Interviewer: The target is the pyocin activator protein PrtN from Comamonadaceae, possibly a single domain of it.

Target sequence: MSILTQMVLIEKHGLRVDLEGLAKILDTTPPNLRRRISEQTLQIPTYVDGGKRWADIRDVAEYLDARRAEARQMHAHGARGLEVV

Starting binder: QLSPRTRRNERIVDDYLRNGIDDGDEEAGAEAEAAVSSLIDEAVAAGDEDSVRIMRSFLRVLRRLLQ

Structure prediction before any mutation:
Amino acid sequence: MSILTQMVLIEKHGLRVDLEGLAKILDTTPPNLRRRISEQTLQIPTYVDGGKRWADIRDVAEYLDARRAEARQMHAHGARGLEVV
Amino acid sequence: QLSPRTRRNERIVDDYLRNGIDDGDEEAGAEAEAAVSSLIDEAVAAGDEDSVRIMRSFLRVLRRLLQ
Repeated sequence: MSILTQMVLIEKHGLRVDLEGLAKILDTTPPNLRRRISEQTLQIPTYVDGGKRWADIRDVAEYLDARRAEARQMHAHGARGLEVV
Repeated sequence: QLSPRTRRNERIVDDYLRNGIDDGDEEAGAEAEAAVSSLIDEAVAAGDEDSVRIMRSFLRVLRRLLQ
């Protein structure tokens, strides 16, 4: 896990984000996030507090690190010239 | 691959962010501040200017939390 990802996100957003903040981070929309939450397909935990839905920024950072790791694995396979296609 | 010292410092910061902040743990906060400073020193020595800039900006936020 990259502590730098957490540091950047905390410096920019604080310790938690609402759905609008999360949508900006993930380059999507709040309606799309609400749909994913309802369908249980969003891979980031959310919770309700003070009448708003939030995500802990540390969980967001973990998600982004996981996506980066997956992409690096796919790149390594493709970059090897392994005619995988 | 990180050195054992770097891994330890990152764990100290991560533990504070996950637990110590919510608990108001001043000792864990002081340890986290020292750990970030050590990580900055390592990044400076490695010439990693981007990491230094990020961690110094975060250190300012951390110090405000500890006031």

Designer: Nothing here is measured in a lab: the structures and the effect of each substitution are computed predictions.

Interviewer: The first trial is F58M. Can it out-bind the starting design in the prediction?

Designer: No, it falls short. The binder's Phe58, on helix 3, lies against the target's Met7 and Ile10. With methionine, the complex cannot be placed reliably. A flexible chain may fill that greasy patch less well than a broad ring, so Phe58 stays.

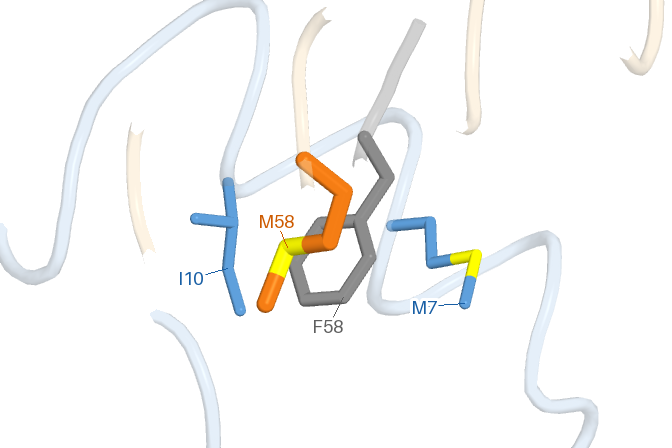
F58M beside the target's Met7 and Ile10, with the old side chain gray, the new one orange and target residues blue. These views use one predicted model apiece and draw its polar contacts as dashes; some don't hold up in repeat predictions, and the text doesn't count them.

Interviewer: Is D14L predicted to strengthen or weaken binding?

Designer: Predicted to weaken it. Asp14, on the binder's helix 1, hydrogen-bonds to the target's Gln6. Leucine yields no dependable binding arrangement, so it is unclear whether the lost bond or the added hydrophobic bulk is responsible. The starting design remains the current lead.

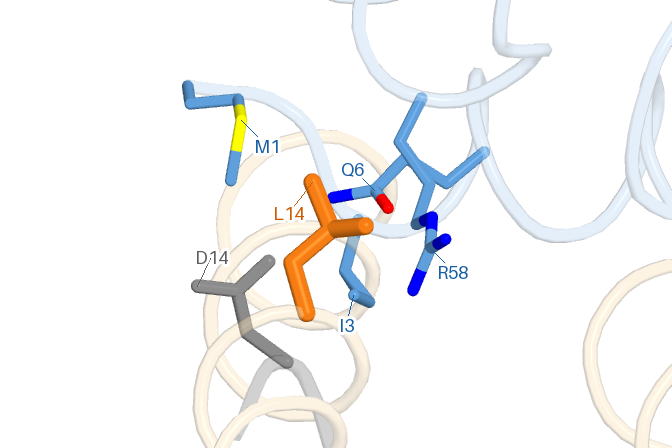
D14L laid onto the earlier design's pose, near the target's Met1, Ile3, Gln6 and Arg58.

Interviewer: Is predicted binding preserved with L17I?

Designer: Preserved and improved. Leu17, on the binder's helix 1, rests against the target's Ile10, and its backbone hydrogen-bonds to the target's Arg58. Isoleucine keeps both and adds packing against Gln6 and Arg58. Branching closer to the backbone seems to suit this spot, and the variant becomes the current lead.

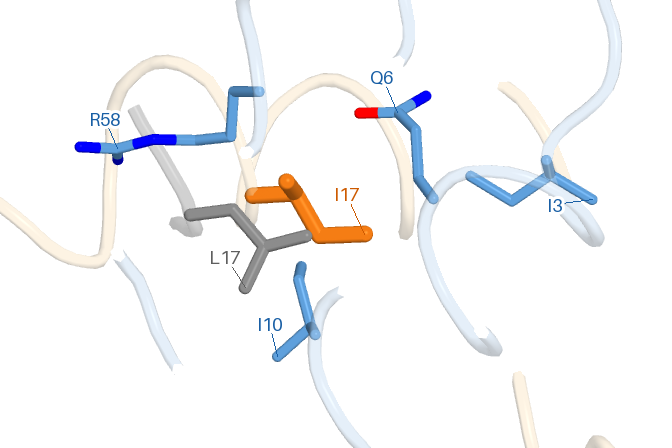
L17I among the target's Ile3, Gln6, Ile10 and Arg58.

Interviewer: Can D14A out-bind the current lead in the prediction?

Designer: No, it ties, and the lead is unchanged. The binder's Ala14 gives up the hydrogen bond to the target's Gln6 and only grazes Ile3. That bond therefore looks dispensable, which suggests leucine's trouble is its bulk.

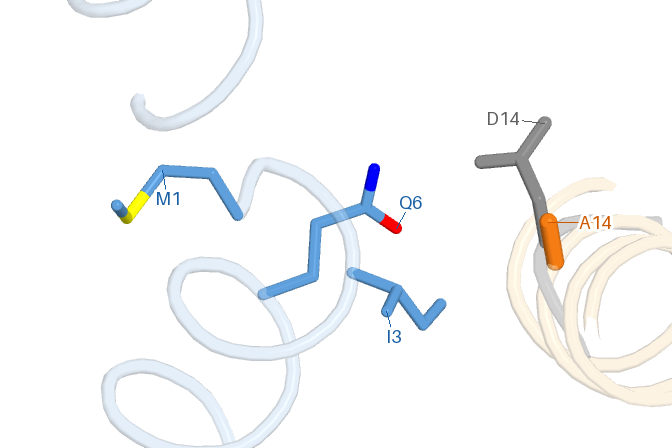
D14A near the target's Met1, Ile3 and Gln6.

Interviewer: Should we expect E10A to strengthen or weaken binding?

Designer: Neither; predicted binding stays about the same. The binder's Glu10, on helix 1, leans on the target's Ile3, which alanine scarcely reaches. That contact apparently contributes little. The current lead keeps Glu10.

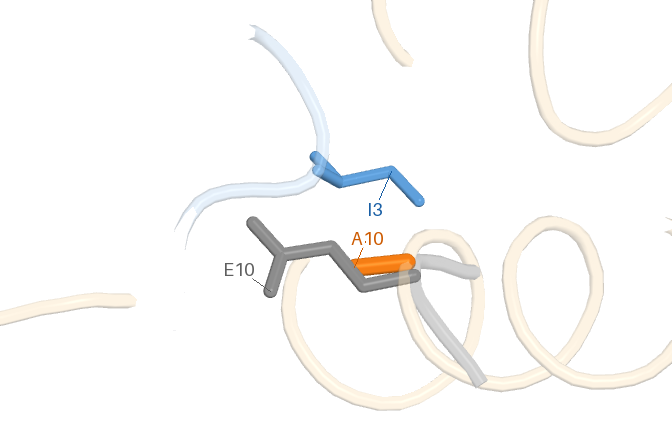
E10A beside the target's Ile3.

Interviewer: Is modelled binding preserved with R18E+F58H?

Designer: No, it's greatly reduced, and both are dropped. The binder's Arg18, on helix 1, brushes the target's Gln6 and Arg58, while its Phe58 covers Met7 and Ile10. The variant has no trustworthy docked position. Polar histidine may suit that hydrophobic patch poorly, but the charge reversal at position 18 could also contribute.

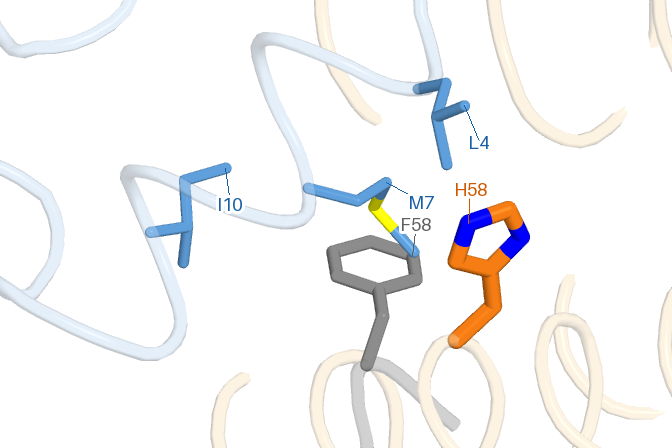
F58H near the target's Leu4, Met7 and Ile10.

Interviewer: Is Q1P+M55R predicted to out-bind the current lead?

Designer: No, it falls short and is set aside. The binder's position 1, in a loop, makes no lasting target contact as either residue. Its Met55, on helix 3, sits against the target's Leu4 and Met7, whereas arginine only skims Met7. A charge on this nonpolar surface is the likelier cause, though the substitutions aren't tested separately.

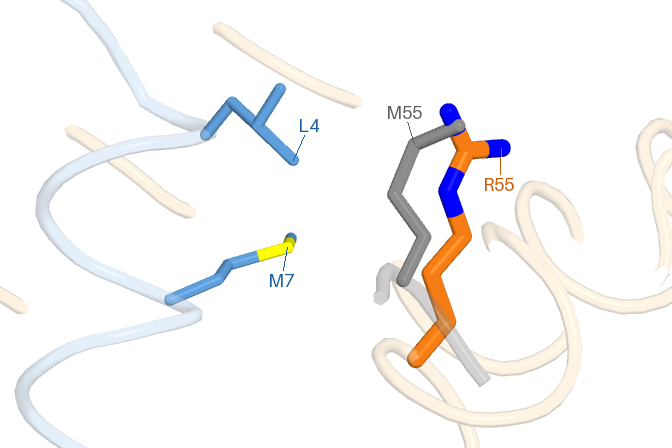
M55R beside the target's Leu4 and Met7.

Interviewer: Does the prediction have I17Q strengthening or weakening binding?

Designer: Weakening it, by a lot. The binder's Ile17 nestles among the target's Gln6, Ile10 and Arg58, and with glutamine the predicted arrangement becomes unreliable. Glutamine has the same backbone to offer Arg58, so the loss probably comes from trading a hydrophobic side chain for a polar one. Ile17 stays.

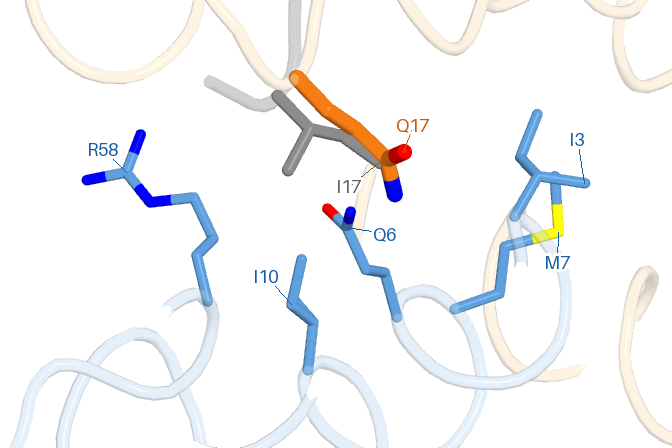
I17Q among the target's Ile3, Gln6, Met7, Ile10 and Arg58.

Interviewer: Is predicted binding preserved with D14A+S57R?

Designer: Preserved and improved. The binder's Ala14 again trades the bond to the target's Gln6 for a light touch on Ile3. On binder helix 3, Ser57 already contacts the target's Glu11; arginine keeps that contact and adds a salt bridge to it. Since D14A alone ties on the same background, the gain most likely comes from that charge pairing. Both enter the current lead.

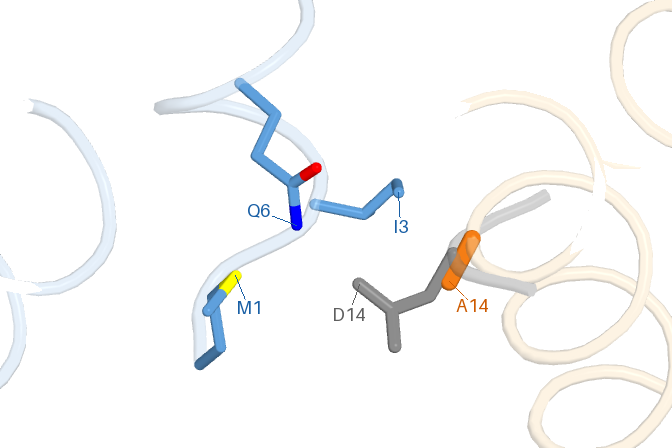
D14A near the target's Met1, Ile3 and Gln6.

Interviewer: Can D22S+I54L beat the current lead's modelled binding?

Designer: No, it falls short, so neither is kept. The binder's Asp22, on helix 1, forms a salt bridge with the target's Arg58, which serine hardly reaches. Its Ile54, on helix 3, touches the target's Leu4 and Val8, while leucine retains only Val8. Either loss could account for the drop.

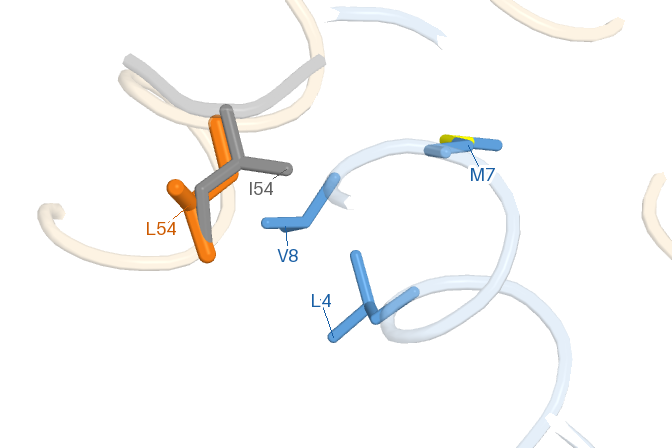
I54L near the target's Leu4, Met7 and Val8.

Interviewer: Is I54V predicted to strengthen or weaken binding?

Designer: Neither; it comes out about level. The binder's Val54 meets the target's Leu4 and Val8 just as isoleucine does. Both branch at the beta carbon, and isoleucine's extra carbon seems to add little. The current lead keeps Ile54.

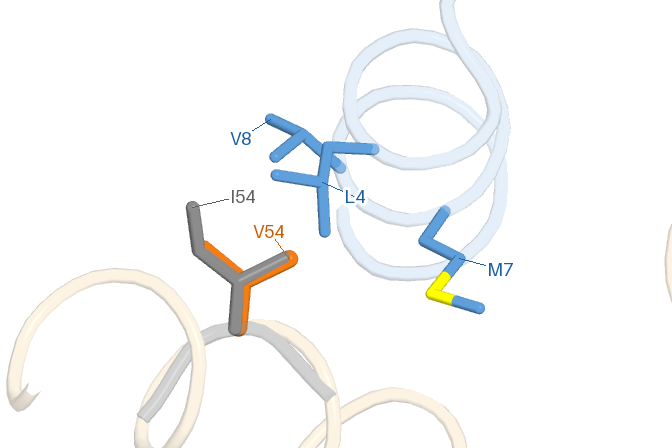
I54V near the target's Leu4, Met7 and Val8.

Interviewer: Does I21D+M55F preserve computed binding?

Designer: No, it's sharply reduced, and both are discarded. The binder's Ile21, on helix 1, lies against Leu15 in a target loop, and its Met55 against Leu4 and Met7. The variant finds no convincing placement. Putting a negative charge against leucine is a plausible cause, but phenylalanine's share is unknown.

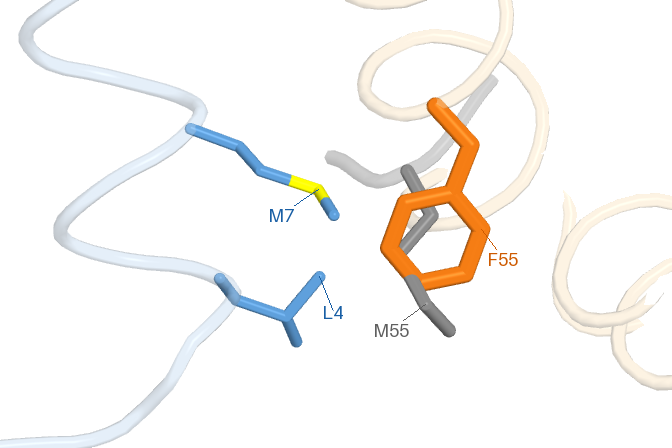
M55F beside the target's Leu4 and Met7.

Interviewer: Can S51M+M55Y out-bind the current lead in the prediction?

Designer: Yes, it can, and it becomes the current lead. On the binder's helix 3, Ser51 only grazes the target's Leu4, whereas methionine settles against it. Tyr55 keeps Met55's contact with the target's Met7 but gives up Leu4, and the binder's Val13 gains a contact with Met7. The pair seems to share out this hydrophobic surface better, though neither can be credited alone.

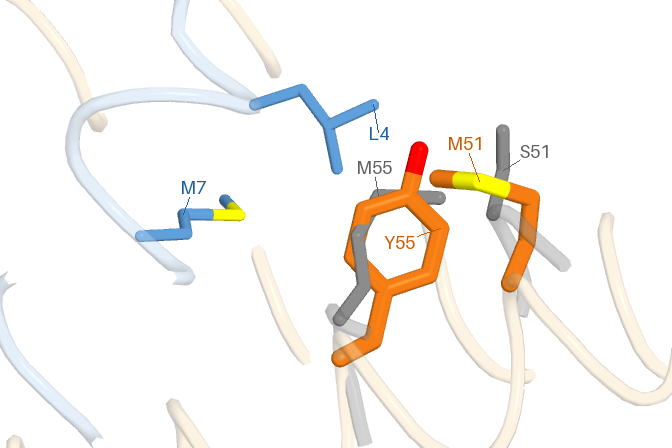
S51M and M55Y beside the target's Leu4 and Met7.

Interviewer: Is V61I expected to strengthen or weaken binding?

Designer: Expected to weaken it considerably, so it isn't kept. The binder's Val61, on helix 3, rests against the target's Glu11, and so does isoleucine. The contacts don't explain the drop, although the larger side chain may crowd a tight spot.

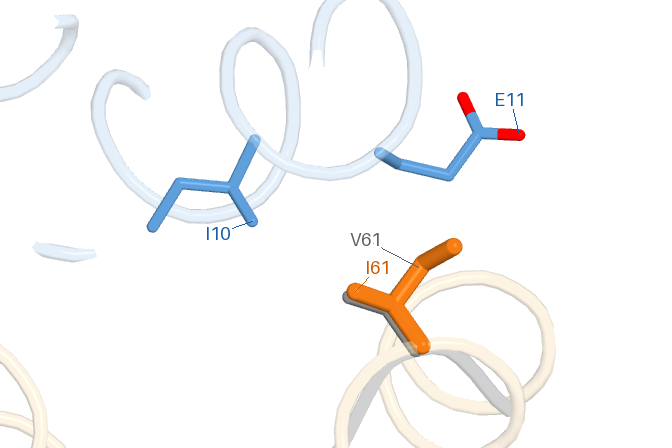
V61I near the target's Ile10 and Glu11.

Interviewer: Is predicted binding preserved with V61A?

Designer: Preserved and improved, making this the current lead. The binder's Ala61 still meets the target's Glu11, and its Leu65 now reaches the target's Leu15. With isoleucine below valine and alanine above it, I infer that a smaller side chain lets this end of helix 3 sit closer to the target.

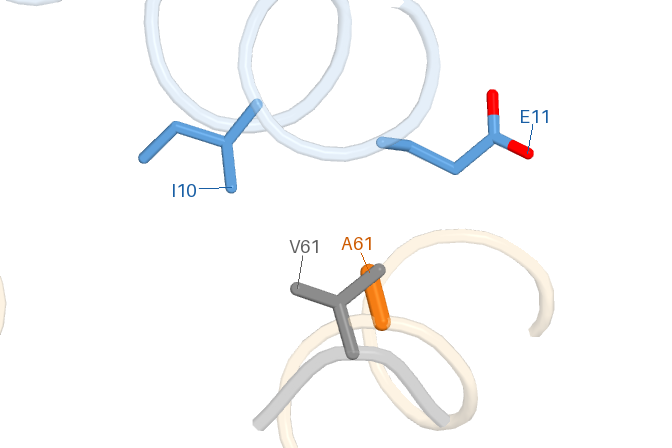
V61A near the target's Ile10 and Glu11.

Interviewer: Is I21R+R64K predicted to out-bind the current lead?

Designer: No, it falls far short. The binder's Arg21 touches the target's Leu15 as Ile21 does, while Lys64 loses Arg64's faint contact with the target's Glu11. Those small changes don't explain so large a drop. Both variants with a charge at position 21 fare badly, hinting that it needs a nonpolar residue, but each carries a second substitution.

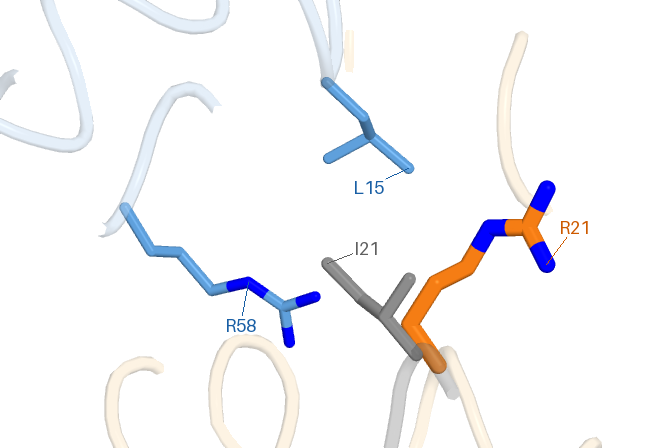
I21R near the target's Leu15 and Arg58.

Interviewer: Which design comes out best overall?

Designer: The one carrying D14A+L17I+S51M+M55Y+S57R+V61A. Its predicted binding is far better than the starting design's, and its interface is modelled with confidence.

Final binder: QLSPRTRRNERIVADYIRNGIDDGDEEAGAEAEAAVSSLIDEAVAAGDEDMVRIYRRFLRALRRLLQ

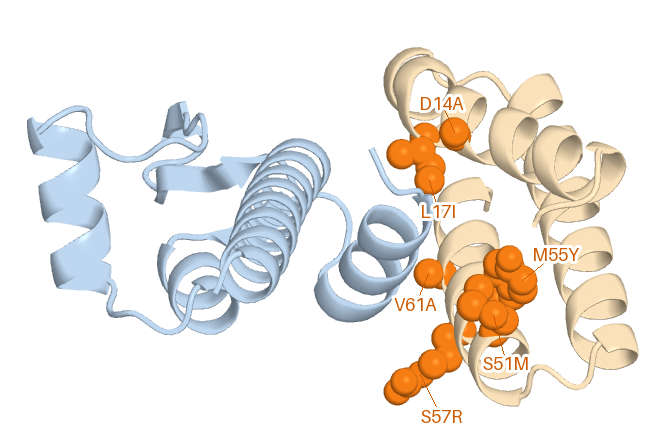
The whole final complex, with the target pale blue, the binder pale orange and the side chains that differ from the start as orange spheres.

Interviewer: What does this target want from a binder?

Designer: The predictions favor two helices covering the target's hydrophobic Ile3, Leu4, Met7, Ile10 and Leu15. On binder helix 1, that means isoleucine at 17 against Ile10, with its backbone bonded to the target's Arg58, supported by Val13 and a nonpolar Ile21. On helix 3, they favor Phe58 over Met7 and Ile10, Met51 and Tyr55 together over Leu4 and Met7, and a small alanine at 61, with Leu65 reaching Leu15.

Opposite charges complete the modelled interface: the binder's Arg57 pairs with the target's Glu11, and its Asp22 with the target's Arg58, though Asp22's value is never isolated. Binder positions 10 and 14 tolerate alanine, and 54 tolerates valine.

The predictions argue against leucine at binder position 14, glutamine at 17, methionine at 58 and added bulk at 61. Less certainly, because the evidence comes from paired substitutions, they also disfavor charges at 21 or 55 and histidine at 58, where the binder faces the target's hydrophobic side chains.